The target is a DNA-binding transcriptional regulator of the MarR family: MPRSIRPPVSRDEAAHTLDAVSELLELLWGRGQESAPSGPVPPSQLRALIVIEQGGSMNLRSLGDALASRPSSVSRLCDRMEAVGLIRRVPSSTSRREVEVGLSPLGEQVLSELREHRAREVRAVLEQMSSADVTRLTEGLEAFRATALDQLEERSGGSGRAPGHATGTG

The starting binder is a nanobody: QLQLVESGGGLVQAGGSLRLSCTASGSAYSMGWFRQGPGKEREFVAVIRYSGRRKYYVDSVKGRFTISRDNAKNTLYLQMNSLKSEDTAVYYCAAKGLFIPKMAYWGKGTRVTVSS

Backbone model:
């Protein structure tokens, strides 16, 4: 039976499929966490680690904006993360009163281990799929990710300005 | 930290073409090109968002320059056609982090000289 004749998938149907897959990923990623070398990381700390990695060294204001958190909450979160060695504070090159944070080697290791664990749990499923289906999945996921990243930039940058405005001499 | 390395600069005659490349050491959000001519301040040339669908140019290069990117290779390009002596500059690659509102990472630059 040919499978090339299917009605187009609606955007609502695709959204429900994404939600269902997201729930399954949470379950798959939850397996074996107690055997992970670094152990589980609190969700708020994990979110911060990811944001700091993507931004590099960040001041607390930028981190707070990215986490949608008040300055005092961000400061306390960073204190806890520094205390367990996940991040380090560095002097800002532009202001004595601003603190920048970056990943420590342990913070980098924790993210690497998390990603390797997540990949392992998903790989077993992917190995049971056809190569064609894996290719289609990858193409769809990459299209979604690229579009979502552009939309995140639009929301933070506002309309009517050219992004990438230089603010200093380089 | 993200490292950016430009290449492709050189000497070219007016009216000619040149293609610049910039390879990033990892994933970058928006990427762009800036340039600094002799005795001038650094100026914006072009920027491209992650998907490659949204591009912005300074007016003086519209229609002559094309920015593009290949995310699989972490590489940014600038195709420069119909070059003019005014395009003579050091060209810098720049990139944003996902959550940083301005260009945070810069290359060391590649020199472009357009002879008349």
């Amino acid at each position: 039976m040919p499978r090339s004749i299917r009605p187009p998938v609606s955007r609502d149907e695709a959204a429900h499929t994404l939600d269902a897959v997201s729930e399954l990923l949470e379950l798959l990623w939850g397996r074996g966490q107690e055997s992970a070398p670094s152990g589980p990381v609190p969700p708020s700390q994990l979110r911060a680690l990811i944001v700091i990695e993507q931004g590099g060294s960040m001041n607390l204001r930028s981190l707070g904006d990215a986490l949608a958190s008040r300055p005092s909450s961000v400061s306390r979160l960073c204190d806890r993360m520094e205390a367990v060695g996940l991040i380090r504070r560095v002097p800002s090159s532009t202001s004595r009163r601003e603190v920048e944070v970056g990943l420590s080697p342990l913070g980098e290791q924790v993210l690497s281990e998390l990603r390797e664990h997540r990949a392992r749990e998903v790989r077993a499923v992917l190995e049971q799929m056809s190569s064609a289906d894996v290719t289609r999945l990858t193409e769809g996921l990459e299209a979604f990710r690229a579009t979502a990243l552009d939309q995140l930039e639009e929301r933070s940058g506002g309309s009517g300005r050219a992004p990438g405005h230089a603010t200093g001499t380089g | 930290q993200l490292q950016l390395v430009e290449s492709g600069g050189g000497l070219v005659q007016a009216g000619g073409s040149l293609r610049l490349s910039c390879t990033a050491s990892g994933s970058a959000y928006s990427m762009g090109w800036f340039r600094q001519g002799p005795g001038k301040e650094r100026e914006f040339v072009a920027v491209i968002r992650y998907s490659g669908r949204r591009k912005y140019y300074v007016d003086s290069v519209k229609g002559r320059f094309t920015i593009s990117r290949d995310n699989a290779k972490n590489t940014l390009y600038l195709q420069m056609n119909s070059l003019k002596s005014e395009d003579t500059a050091v060209y810098y690659c720049a990139a944003k982090g996902l959550f940083i509102p301005k260009m945070a990472y810069w290359g060391k630059g590649t020199r472009v000289t357009v002879s008349s």

Numbering is sequential along each chain and follows no antibody scheme. The site has two parts. One is an acidic target helix, where Glu142, Asp150, Glu153 and Glu154 lie alongside Arg145 and the nonpolar Ala146 and Leu149. The other is a patch around target Ile50, Val51, Gln54 and Ala66. Binder residues 29, 30 and 49 to 51 face the acidic helix, while binder Phe99 rests on the patch. All structures here, and all gains, losses and ties, are estimated by computation rather than measured.

The first variant combines Arg49Gly, Arg54Lys and Phe99Tyr, and is inferior by the score to the start. Binder Arg49 normally forms salt bridges with target Glu153 and Glu154, and binder Arg54 also pairs with Glu154. The variant cannot be placed reliably. Losing the charge at 49 is a plausible cause, but the three mutations are not separated.

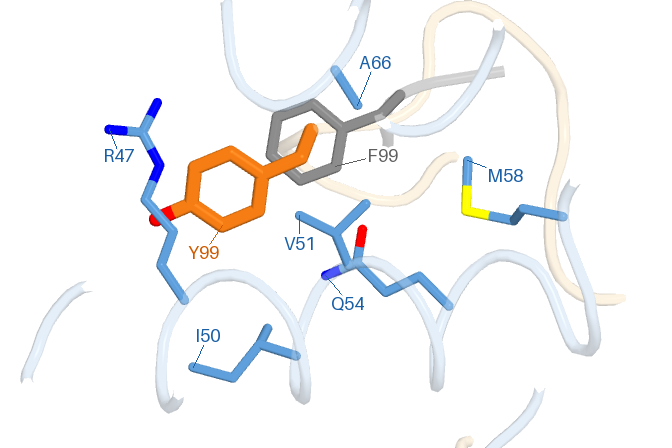
Phe99Tyr, with the old side chain gray, the new one orange, and target residues including Val51, Gln54 and Ala66 blue. Here and below, any dashes link polar atoms that lie close in one sampled model; some don't hold up in repeat predictions, and the text doesn't count them.

With Tyr50Leu, also made on the starting design, computed binding goes down. The tyrosine hydrogen-bonds to target Glu142 and Arg145 and lies against Ala146 and Leu149. Leucine is hydrophobic but has neither ring nor hydroxyl, which may explain why no dependable pose emerges.

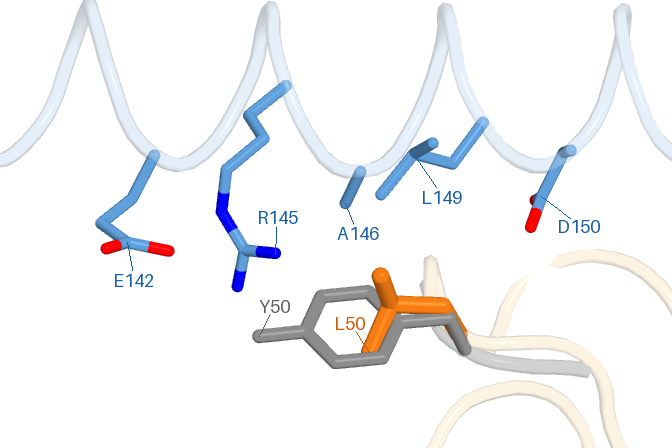
Tyr50Leu beside target Glu142, Arg145, Ala146 and Leu149.

Tyr29Leu, Arg54Lys and Leu98Ile together are superior by the score, and this variant becomes the working design. Leu29 keeps the contact with target Leu149 and adds Glu153, while Lys54 preserves the salt bridge to target Glu154. Residue 98 moves from target Leu149 to Gln54, and binder Ile100 leaves target Gly55. Better packing may be responsible, though no single mutation can take the credit.

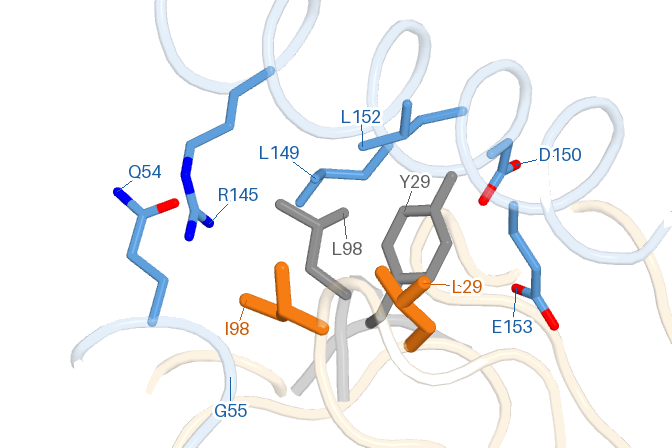
Tyr29Leu and Leu98Ile with target Gln54, Leu149 and Glu153.

Adding Leu29Ile, Ser30His and Phe99Val sends computed binding down sharply, leaving the pose uncertain. In the working design, Leu29 packs against target Glu153, Ser30 hydrogen-bonds to it through backbone and side chain, and Phe99 spans target Val51, Gln54 and Ala66. Both parts of the interface are altered, so either could be at fault.

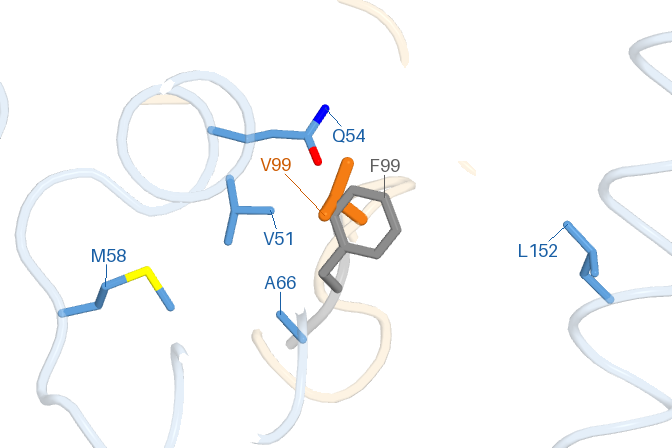
Phe99Val near target Val51, Gln54 and Ala66.

Arg49His alone is inferior by the score. Arginine lies against target Asp150 and forms a salt bridge with Glu153, whereas the shorter, mostly neutral histidine only packs against Glu153. The binder shifts, its Arg53 pairing with target Asp150 and its Ile100 regaining target Gly55, but these gains apparently cannot replace a positive charge at 49.

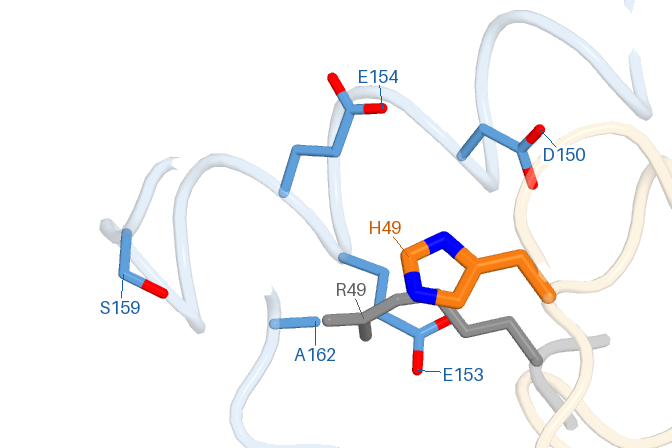
Arg49His with target Asp150, Glu153 and Glu154.

The variant carrying Leu29Phe, Arg53Pro and Tyr105Arg is far inferior by the score and has no trustworthy pose. Phenylalanine may crowd target Leu149 and Glu153. Proline cannot reproduce the arginine's hydrogen bond to target Thr147, and it constrains the loop. Tyr105 only grazes target Gly55, yet its replacement may also contribute.

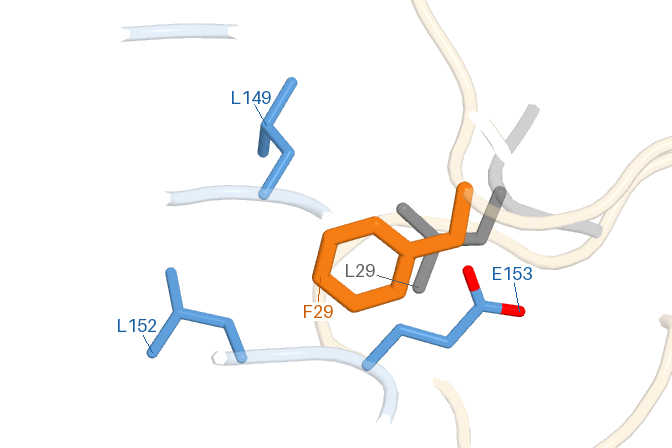
Leu29Phe beside target Leu149, Leu152 and Glu153.

When Leu29Ile and Ser30His are made with Phe99 retained, computed binding again goes down steeply. This pair is therefore enough to leave the binder without a reliable placement. Isoleucine branches closer to the backbone than leucine, and histidine is much bulkier than serine, so either might disturb the close fit around target Leu149 and Glu153.

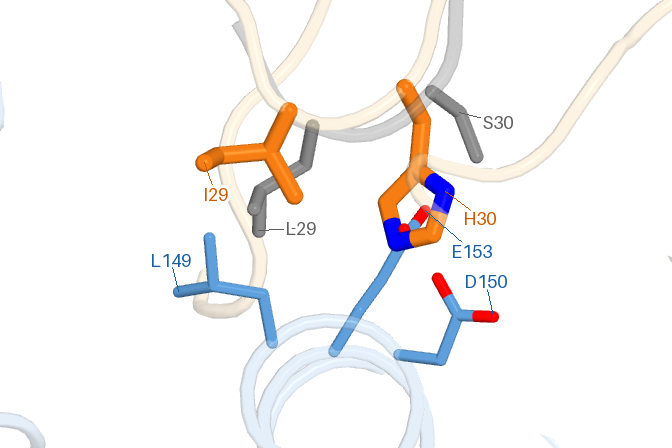
Leu29Ile and Ser30His laid onto the earlier design's pose, with target Leu149, Asp150 and Glu153.

Leu29Val with Ser51Ile is also far inferior by the score. Ser51 sits against target Ala146 and hydrogen-bonds to Asp150 through backbone and side chain. Isoleucine adds bulk there and removes the hydroxyl, while valine shortens the reach toward target Leu149. With the variant's pose unresolved, both explanations remain inferences.

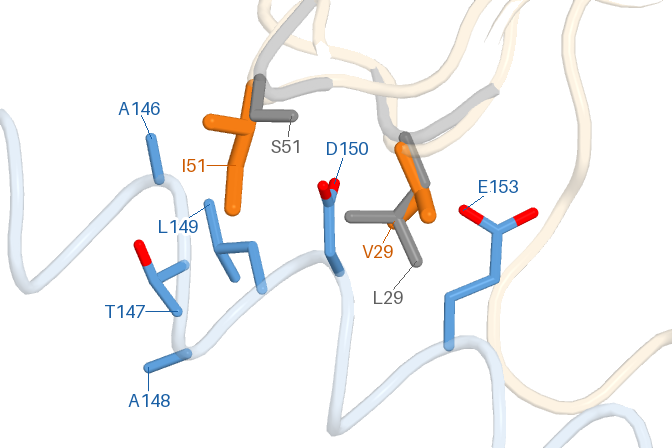
Leu29Val and Ser51Ile overlaid on the earlier design's pose, near target Ala146, Leu149 and Asp150.

Computed binding goes down heavily with Leu29Tyr, Tyr50Gly and Ile98Leu, and no convincing pose is found. Two of these mutations restore starting residues, which casts suspicion on the glycine without isolating it. It removes the ring covering target Ala146 and Leu149, along with the hydrogen bond to Arg145.

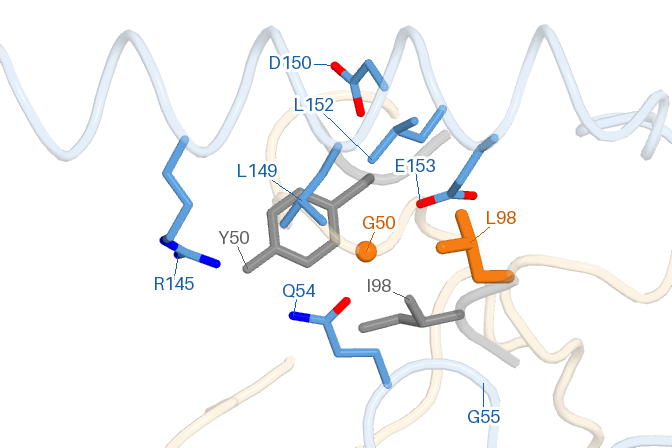
Ile98Leu and Tyr50Gly with target Gln54, Arg145 and Leu149.

Phe99Tyr on its own is superior by the score and enters the working design. The pose shifts, and the ring exchanges target Val51 and Ala66 for Ile50 while staying against Gln54. Binder residues 98 and 99 gain backbone hydrogen bonds to target Gln54, binder Gln1 pairs backbones with target Glu53, and binder Tyr56 meets target Gly160. The benefit may come from this wider rearrangement. Arg49Gly now looks the likeliest liability in the first variant, although the background differs.

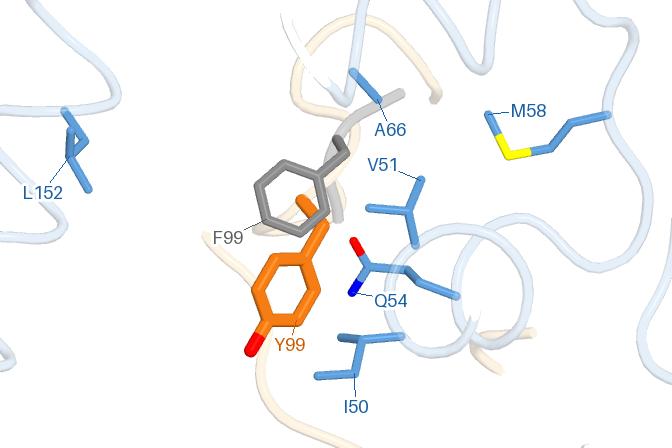
Phe99Tyr among target Ile50, Val51, Gln54 and Ala66.

With Ser27Ile, Leu29Val and Ser51Thr, computed binding goes down by a large margin. Val29 and Thr51 retain their predecessors' contacts, but Ile27 cannot make the serine's hydrogen bond to target Arg145. Binder Tyr50 also loses its bond to that arginine, and binder Ile100 loses its contacts with target Val51 and Gln54. Releasing Arg145 may matter most, though the other two mutations are not cleared.

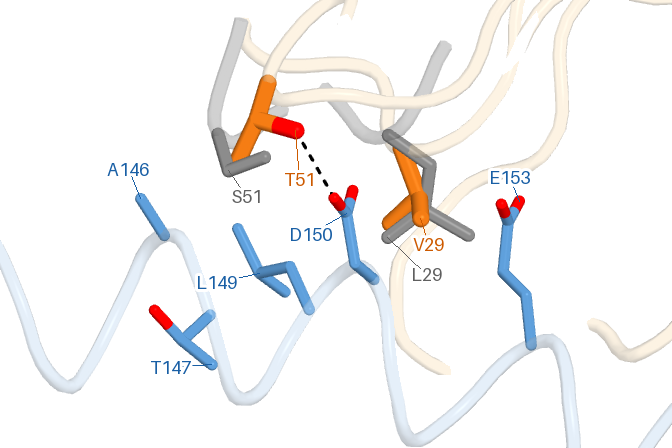
Ser51Thr and Leu29Val with target Ala146, Leu149, Asp150 and Glu153.

Gly97Leu with Tyr99Ile is inferior by the score. Leu97, like the glycine, hardly reaches the target. Ile99 gives up target Ile50 and Gln54 and merely brushes Ala66. As the binder shifts, its Gln1 and Ile98 lose their backbone hydrogen bonds and its Lys54 loses the salt bridge to target Glu154, though binder Tyr56 gains a hydrogen bond there. This suggests that a ring at 99 helps hold the pose.

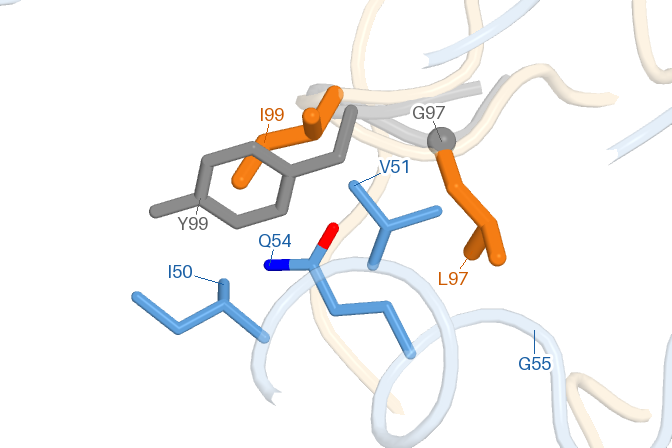
Tyr99Ile and Gly97Leu near target Ile50, Val51, Gln54 and Gly55.

Computed binding goes up with Ala28Thr and Ala104Ile, and both join the working design. Neither position touches the target steadily before or after, and binder Tyr56 and Trp106 lose contacts with target Arg161 and Gly170, respectively. The contacts do not explain this gain.

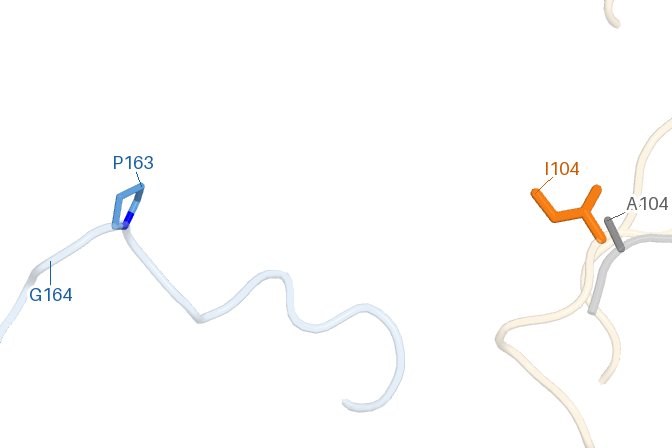
Ala104Ile with target Pro163 and Gly164.

Ser51Arg with Tyr99Leu is far inferior by the score, and its placement is uncertain. Arginine might seem suited to an acidic helix, but it probably fits poorly where serine nestles against target Ala146 and Asp150. Leucine also removes the ring that meets target Ile50 and Gln54, so the blame cannot be assigned.

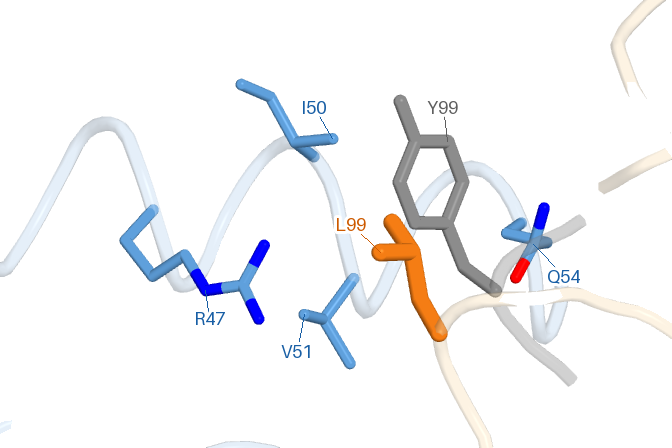
Tyr99Leu beside target Arg47, Ile50, Val51 and Gln54.

Tyr99Phe leaves computed binding essentially unchanged, and the working design keeps tyrosine. Phenylalanine makes the same contacts with target Ile50 and Gln54, including the backbone hydrogen bond. In this background the ring appears to matter more than its hydroxyl.

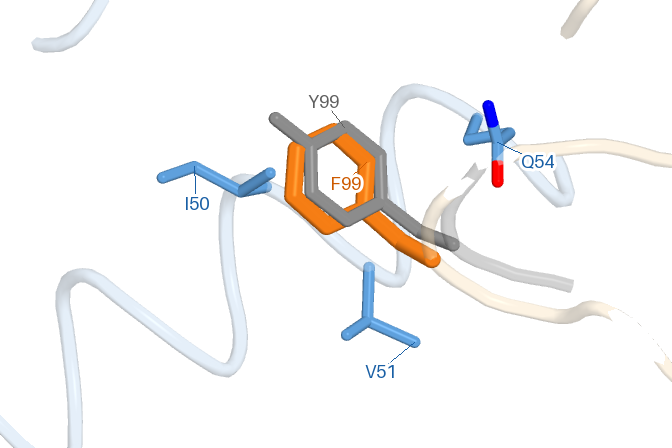
Tyr99Phe with target Ile50, Val51 and Gln54.

The best design overall carries Ala28Thr, Tyr29Leu, Arg54Lys, Leu98Ile, Phe99Tyr and Ala104Ile. It is far superior to the start by the score, and its interface is predicted with moderate confidence.

Its sequence is: QLQLVESGGGLVQAGGSLRLSCTASGSTLSMGWFRQGPGKEREFVAVIRYSGRKKYYVDSVKGRFTISRDNAKNTLYLQMNSLKSEDTAVYYCAAKGIYIPKMIYWGKGTRVTVSS

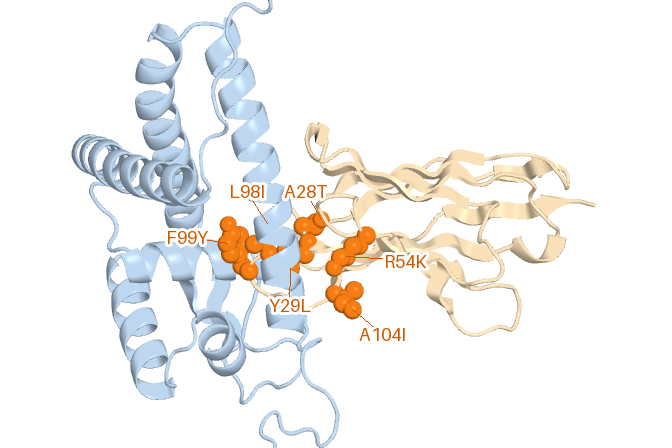
The final complex, with the target pale blue, the binder pale orange, and side chains that differ from the start as orange spheres.

Along the acidic helix, the predictions favor long, positive binder side chains: Arg49 and Lys96 end up paired with target Glu154 and Glu153, although Lys96 is never varied. They favor tyrosine at 50, which covers target Ala146 and Leu149 while hydrogen-bonding to Glu142 and Arg145. Leucine at 29 and small hydrogen-bonding serines at 27, 30 and 51 also appear preferred, on evidence from combined mutations only. At the other patch, the predictions favor an aromatic ring at binder position 99, supported by backbone hydrogen bonds to target Gln54. They argue against removing the charge at 49, replacing the rings at 50 or 99 with aliphatic side chains, enlarging the serines or, more tentatively, placing valine or isoleucine at 29.